Side-chain preferences of an antibody against a Pseudomonas DUF1652 protein

A tyrosine on a strand was the only aromatic residue in the site studied on the DUF1652 domain-containing protein from Pseudomonas. Beside it lay a helical surface that mixed leucines and methionines with polar and charged groups. A series of antibody Fv variants was ranked against this site. All structures were computed rather than measured, and each change in binding reflects how a structure prediction model rated that variant's interface.

Target sequence: MFSKPDIQRVLETAFLPSKCECVVAPNETFSVKLLHPESGDIQLYVTGLSLSEVDSSRSIARLVLSLREQRDLMGQMNLSMRRMA

Starting design: VH: QVQLVQSGAEVKKPGASVKVSCKAFGYNLFVAYIHWVRQAPGQGLEWVGWIGHSSGDTKYAQKFQGRVTMTRDTSISTAYMELSRLRSDDTAVYYCARELQQGPYYWLVVWGQGTMVTVSS VL: DIQMTQSPSSVSASVGDRVTIACRASQDISNLLNWYQQRPGKAPQLLIYAASTLRLGVPSRFSGSGSGTDFTLTINSLQPEDFATYYCQQSYSSVWTFGGGTKLEIK

In silico complex, binder last:
Amino acid sequence: MFSKPDIQRVLETAFLPSKCECVVAPNETFSVKLLHPESGDIQLYVTGLSLSEVDSSRSIARLVLSLREQRDLMGQMNLSMRRMA
Amino acid sequence: QVQLVQSGAEVKKPGASVKVSCKAFGYNLFVAYIHWVRQAPGQGLEWVGWIGHSSGDTKYAQKFQGRVTMTRDTSISTAYMELSRLRSDDTAVYYCARELQQGPYYWLVVWGQGTMVTVSS
Amino acid sequence: DIQMTQSPSSVSASVGDRVTIACRASQDISNLLNWYQQRPGKAPQLLIYAASTLRLGVPSRFSGSGSGTDFTLTINSLQPEDFATYYCQQSYSSVWTFGGGTKLEIK
């Protein structure tokens, strides 16, 4: 099982230059927020990710790929969200 | 580019079961939830349930609890919905749809083409 | 399950008319309400989310409002391509529900 610092470190590297915010919640879930490095606009915000499903370098790689696909799909579908409070 | 492709139309007798598949093309479903929504001829949309593709967790509408089972095969990016003890009023088009999430907001943006299930004697 | 009640069930209108569709939730759902448009023979498409936020590319003649239990979808200056069925849907609960739909027909 990877720790929060390990997951956050991988995500930050994978999504440079975006800023990555990773927050652990009760029930062994976590959230990922990717922010534009200059504007602070939210590029992606996913909650309810299971820490138990991210237990190897392979599962972390699948997470990165899926987060990239979700971000791309947001753009393809013309969905946007301004900076959150 | 991204799409969900469903299995073909089914004709079933009352009391049988049907299993509909929904295969994703163009993306990995690891963080995705797949929803199933049906529509009887001339009727409105009816939510059946969702499955978390990675976790396998499910939630079903009360109406379908005990008759529906949703599963997935992560190796082939495919979700399934099985409905048992079919009745004539289960005749409908069954859609799968991919959820997107942005913080507290959730919606369905990618829909399969639908699978007609006809239940008749 | 949270009940979503739409009214009217159908409306007949002319091009250029203003149409308002109501959706009421059986409990407070905050602004966690979506509107979908469905054309005959097609899958539904997201139109509005978070009660009032238009999906990019949706014409500005569409607007959504409301919070809590009472929501509306308004089409200002109806166009021929708006001829469809409209559904509200709540995502407040992990058990989702759709409204019964409003069929918009051209007079």

Antibody residues carry the prefix H: or L: for the heavy or light chain and are numbered sequentially along each chain, while target residues have no prefix. In the starting model, CDR-H1 lay along the helix from Arg62 to Glu69, and CDR-H2 approached Glu53. CDR-H3 spanned from Tyr45 to a nonpolar patch around Leu73 and Met74, and the light chain met the stretch from Met77 to Ser80. Each trial made one substitution in the working design, the best variant up to that point, and was compared with it.

Trial 1. Changing H:phenylalanine 30 to valine, in CDR-H1, made predicted binding far weaker. The phenylalanine had rested against Glu53, Arg62 and Leu63, with its backbone hydrogen-bonded to Ser66. The variant could not be placed reliably on the target, but a short, branched side chain probably could not cover the surface that the ring had.

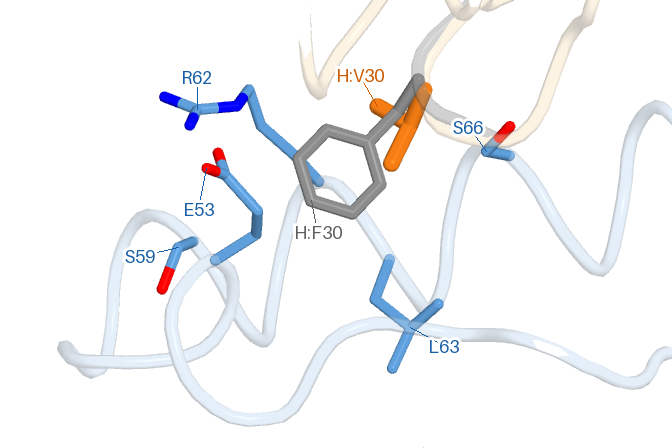
H:phenylalanine 30 (gray) to valine (orange), with the variant superimposed on the earlier pose and target residues Glu53, Arg62, Leu63 and Ser66 in blue. Each close-up shows one of several predicted models, with close polar atoms joined by dashes; the discussion ignores those that don't recur across predictions.

Trial 2. Substituting H:phenylalanine 30 to tyrosine left computed binding about the same. The new ring still lay against Arg62 and Leu63, and a hydrogen bond to the backbone of Glu53 appeared as the bond to Ser66 dropped away. Taken with valine, this suggested that the aromatic ring was what mattered. Phenylalanine was retained.

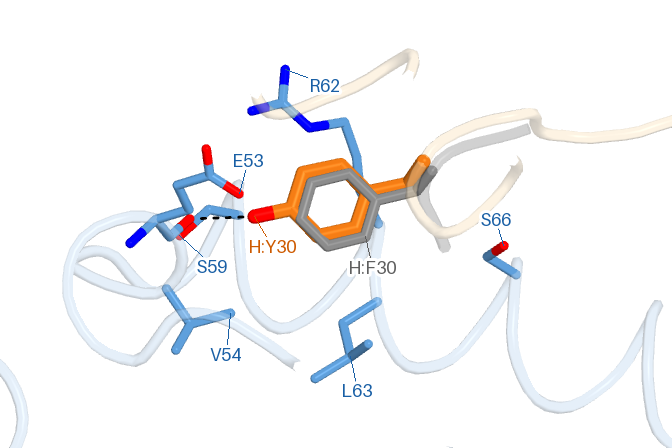
H:phenylalanine 30 to tyrosine, beside target residues Glu53, Arg62, Leu63 and Ser66.

Trial 3. The CDR-H1 substitution H:asparagine 28 to aspartate scored about level with the working design. Aspartate kept the backbone hydrogen bond to Glu69, added one to Ser66 and formed a salt bridge with Arg62, which also bonded to the backbone of H:Thr74. The cost of stripping water from the charged groups may have cancelled these gains, and the change was not adopted.

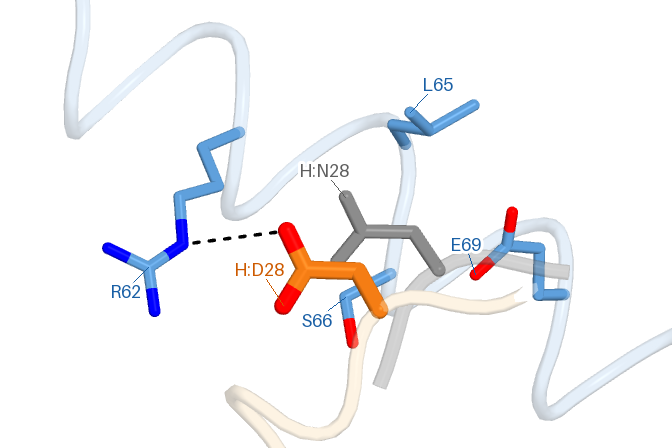
H:asparagine 28 to aspartate, with the target's Arg62, Leu65, Ser66 and Glu69.

Trial 4. With H:glutamine 101 to leucine, in CDR-H3, the modelled interaction became much weaker. Glutamine had contacted Val46 and Thr47, hydrogen-bonding to both the backbone and the side chain of the threonine. Leucine is similar in size but has no polar group for such bonds, which may be why no dependable pose emerged.

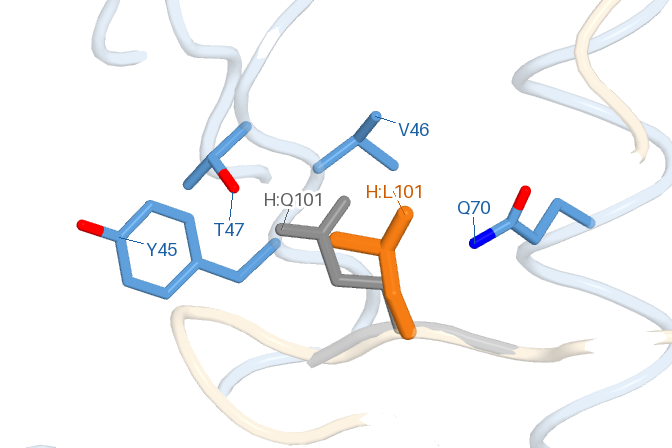
H:glutamine 101 to leucine, near target residues Tyr45, Val46, Thr47 and Gln70.

Trial 5. Changing H:arginine 98 to tyrosine, at the base of CDR-H3, raised computed binding. Arginine had only leaned on Leu73, whereas tyrosine kept that contact and hydrogen-bonded to Gln70. A rigid ring with a polar tip appeared well suited to a leucine and a glutamine one helical turn apart. This variant became the working design.

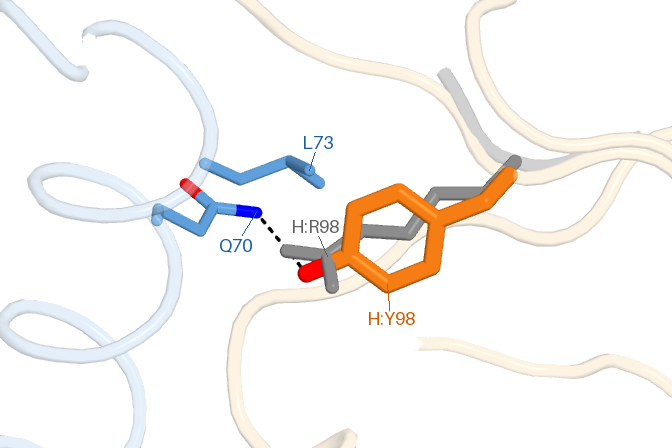
H:arginine 98 to tyrosine, with the target's Gln70 and Leu73.

Trial 6. The variant carrying H:leucine 29 to aspartate was expected to be a far weaker binder. Leucine had merely grazed Ser66, and the variant had no trustworthy pose, so direct contacts did not explain the drop. A hydrophobic residue here commonly faces inward to support CDR-H1, and a charge may have disturbed the loop.

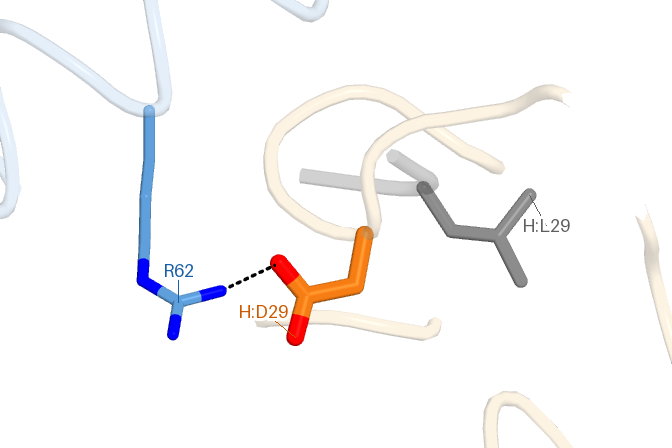
H:leucine 29 to aspartate, shown with the target's Arg62.

Trial 7. Predicted binding was essentially unchanged by H:glycine 103 to tyrosine, in CDR-H3. The main-chain hydrogen bond between this position and Tyr45 survived, and the added ring settled against Tyr45 and Thr47. There seemed to be room for a side chain but little to gain from it, and glycine stayed.

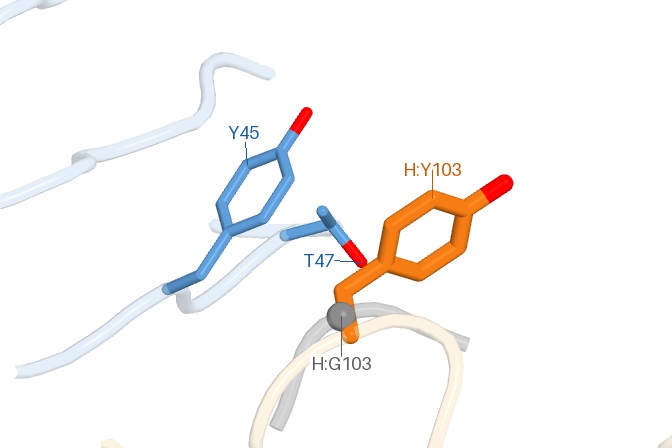
H:glycine 103 to tyrosine, beside target residues Tyr45 and Thr47.

Trial 8. In CDR-L2, L:arginine 55 to histidine scored far below the working design. Arginine had lain against Met77 and Leu79, but histidine reached only Met77, and H:Tyr98 also lost its contact with Leu73. The shorter side chain may have served this edge of the site poorly and altered how the antibody sat on the helix.

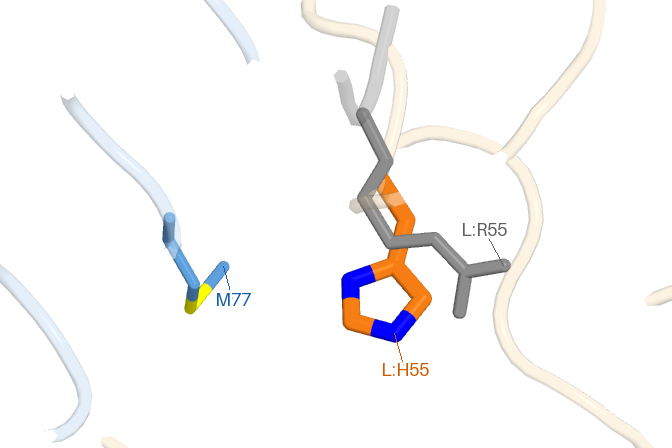
L:arginine 55 to histidine near the target's Met77, with the earlier binder superimposed on the new pose.

Trial 9. Computed binding fell sharply with H:glutamine 101 to valine. Glutamine had touched Val46 and hydrogen-bonded to Thr47, while the valine variant, like the leucine one, found no well-defined position. That aliphatic residues of different sizes fared alike pointed to the missing polar group as the likely cause.

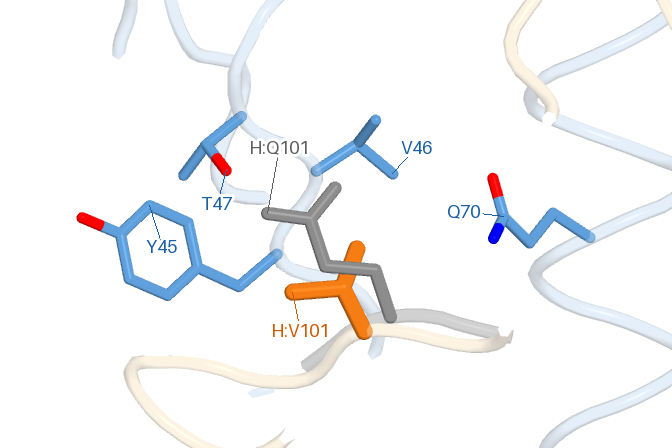
H:glutamine 101 to valine, with target residues Tyr45, Val46, Thr47 and Gln70.

Trial 10. Changing H:tyrosine 98 to glutamine weakened the modelled interaction. Where tyrosine had bonded to Gln70 and pressed against Leu73, glutamine only brushed them, and a new backbone hydrogen bond from H:Ser55 to Glu53 did not compensate. As with arginine, a flexible polar chain seemed a poor stand-in for the ring.

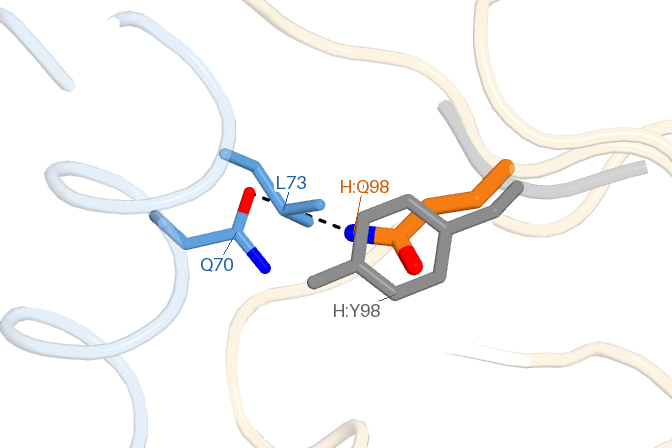
H:tyrosine 98 to glutamine, beside the target's Gln70 and Leu73.

Trial 11. After the CDR-H3 substitution H:leucine 100 to arginine, predicted binding was far weaker. Leucine had nestled among Gln70, Leu73 and Met74, and the arginine variant could not be positioned with confidence. A long, charged side chain was probably costly to bury in this largely nonpolar patch.

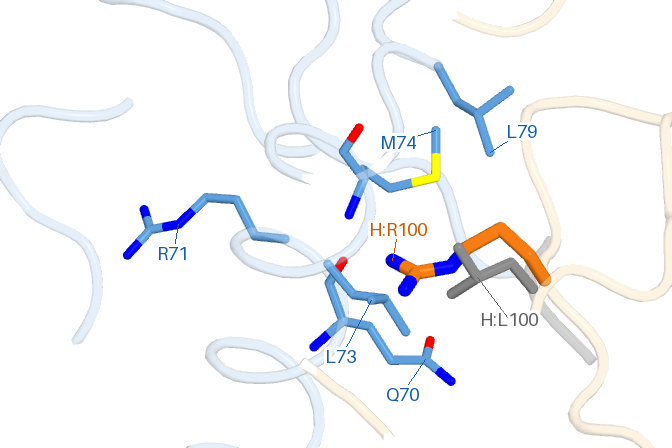
H:leucine 100 to arginine, with the variant superimposed on the earlier pose among target residues Gln70, Arg71, Leu73, Met74 and Leu79.

Trial 12. The substitution H:leucine 100 to methionine scored below the working design. Methionine held on to Leu73 and Met74 but lost Gln70, although Thr47 gained a contact with H:Gln101 and a hydrogen bond with H:Tyr106. The decline was milder than with arginine, suggesting that the patch favored a nonpolar residue, and leucine's branched shape in particular.

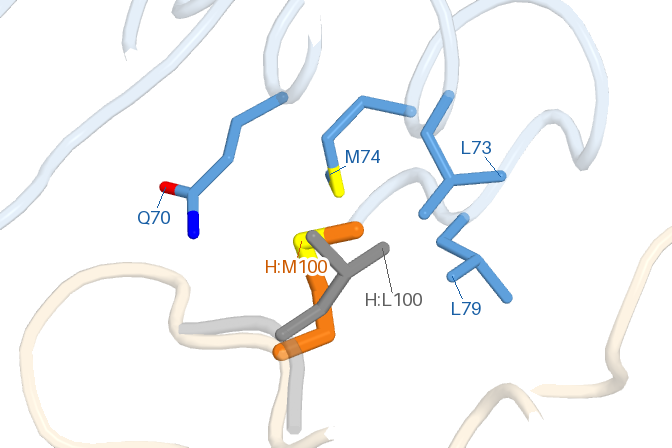
H:leucine 100 to methionine, among the target's Gln70, Leu73, Met74 and Leu79.

Trial 13. With H:asparagine 28 to threonine, the modelled interaction grew stronger. In the working design, asparagine had bonded to the backbone of Arg62 and, through its own backbone, to Ser66 and Glu69. Threonine kept only the Glu69 bond but met Leu65, while H:Phe30 gained a backbone bond to Ser66 and L:Leu56 touched Met77. Its methyl group plausibly offered Leu65 a nonpolar surface that asparagine and aspartate lacked. The substitution was carried forward.

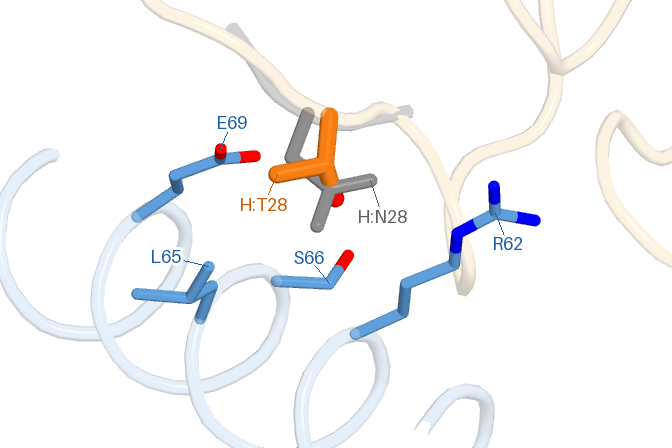
H:asparagine 28 to threonine, with target residues Arg62, Leu65, Ser66 and Glu69.

Trial 14. Changing L:arginine 55 to tyrosine gave a variant expected to be a weaker binder. In this comparison both side chains contacted Met77 alone, so the contacts offered no explanation. Since neither histidine nor tyrosine matched arginine, its flexibility or positive charge may have mattered.

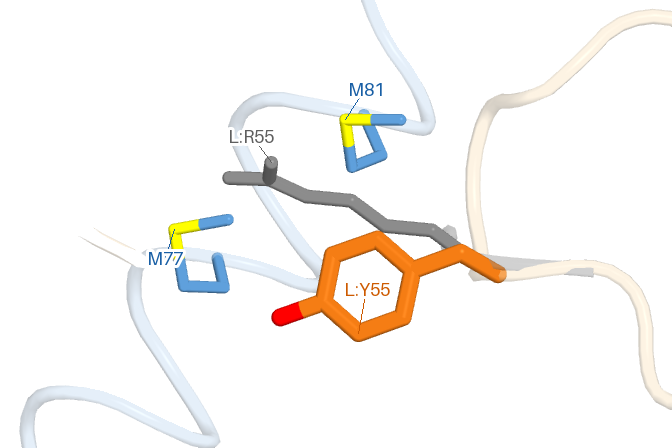
L:arginine 55 to tyrosine near the target's Met77 and Met81, with the earlier binder superimposed on the new pose.

Trial 15. Computed binding went up with H:glycine 52 to lysine, in CDR-H2. Glycine had made no consistent contact, whereas lysine formed a salt bridge with Glu53. Elsewhere H:Thr28 closed against Glu69 and H:Val110 against Leu73, while L:Leu56 left Met77. The new charge pair was the most likely source of the gain, and lysine entered the working design.

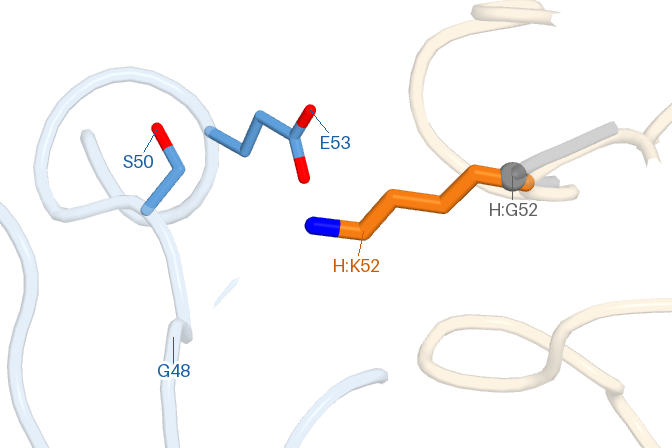
H:glycine 52 to lysine, with the target's Gly48, Ser50 and Glu53.

Trial 16. Predicted binding was weaker after H:glutamine 101 to tryptophan. Tryptophan kept the Val46 contact and the bond to the Thr47 backbone, but lost the bond to that residue's side chain. It also reached Leu49 and Gln70, while H:Gln102 settled against Tyr45 and H:Tyr105 against Met81. The indole's ability to donate a hydrogen bond may explain why it cost less than leucine or valine, yet its bulk apparently could not replace the amide.

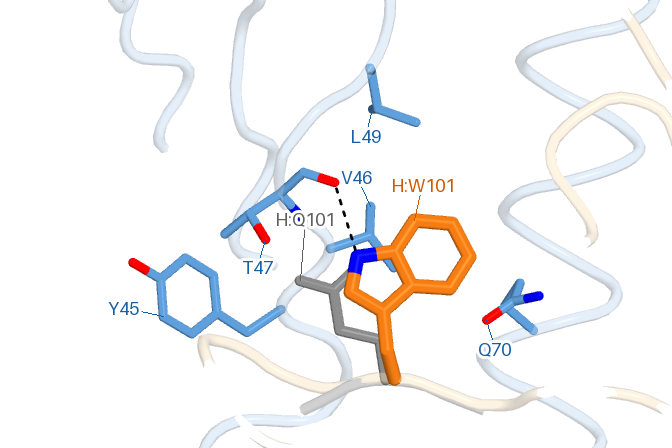
H:glutamine 101 to tryptophan, among target residues Val46, Thr47, Leu49 and Gln70.

Trial 17. The variant with H:glycine 103 to isoleucine scored far below the working design. Isoleucine touched Tyr45 and Thr47, as tyrosine had, but the main-chain bond to Tyr45 disappeared, along with the bond from H:Gln102 to the same backbone. H:Val110 also left Leu73, although L:Tyr49 met Leu79. Branching close to the backbone probably disrupted a pairing that both glycine and tyrosine allowed.

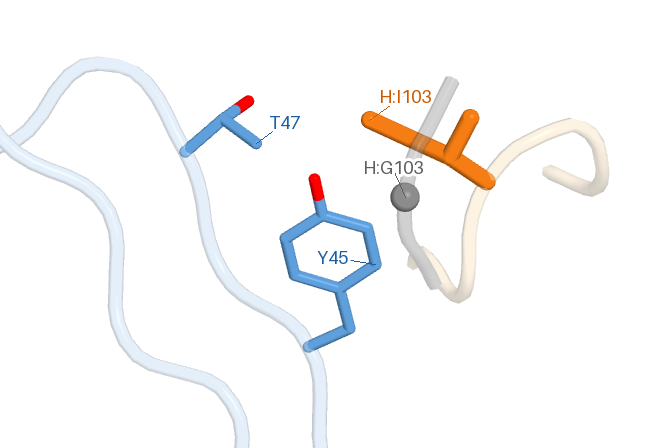
H:glycine 103 to isoleucine, beside the target's Tyr45 and Thr47.

Trial 18. Substituting H:lysine 52 to serine lowered computed binding. The salt bridge with Glu53 vanished, serine found no lasting partner, and H:Val110 lost touch with Leu73. Serine thus resembled glycine, supporting the inference that this position needed length and positive charge to engage Glu53.

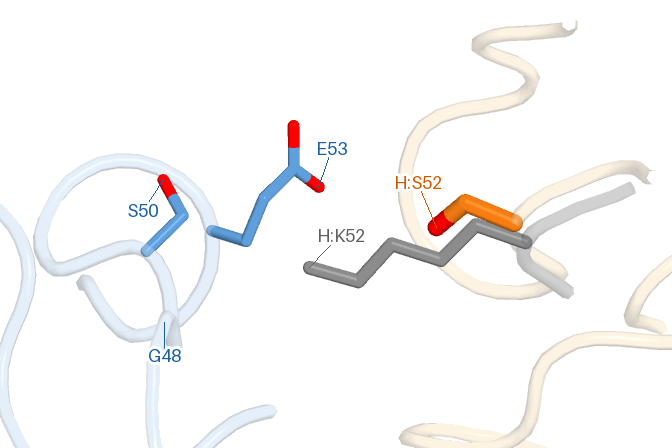
H:lysine 52 to serine, with target residues Gly48, Ser50 and Glu53.

The best design of the series combined H:arginine 98 to tyrosine, H:asparagine 28 to threonine and H:glycine 52 to lysine. It was expected to be a far stronger binder than the starting design, although its interface was predicted with only moderate confidence.

Final design: VH: QVQLVQSGAEVKKPGASVKVSCKAFGYTLFVAYIHWVRQAPGQGLEWVGWIKHSSGDTKYAQKFQGRVTMTRDTSISTAYMELSRLRSDDTAVYYCAYELQQGPYYWLVVWGQGTMVTVSS VL: DIQMTQSPSSVSASVGDRVTIACRASQDISNLLNWYQQRPGKAPQLLIYAASTLRLGVPSRFSGSGSGTDFTLTINSLQPEDFATYYCQQSYSSVWTFGGGTKLEIK

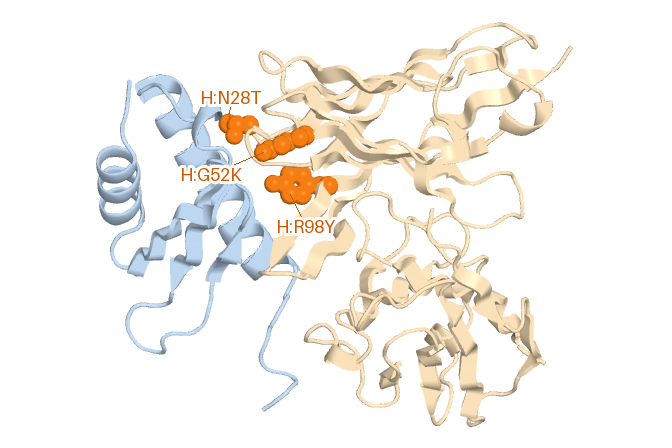
The whole final complex, with the target in pale blue, the binder in pale orange and the side chains that differ from the start as orange spheres.

Along the target's helix, the predictions favored closely fitting, mostly nonpolar side chains: an aromatic ring at H:30 against Arg62 and Leu63, threonine at H:28 beside Leu65, and leucine at H:100 against Leu73 and Met74. Tyrosine at H:98 served both Gln70 and Leu73. At the strand they favored hydrogen bonding, with glutamine at H:101 addressing Thr47 and a residue at H:103, glycine or tyrosine, that preserved backbone pairing with Tyr45. At the margins they preferred long, basic residues, namely lysine at H:52 opposite Glu53 and, for less clear reasons, arginine at L:55 near Met77 and Leu79.

The predictions weighed most heavily against aspartate at H:29, valine at H:30, arginine at H:100, aliphatic residues at H:101, isoleucine at H:103 and histidine at L:55. Extra contacts alone were not enough, and the favored designs matched each side chain to its local surface while keeping the hydrogen bonds to Tyr45 and Thr47 intact.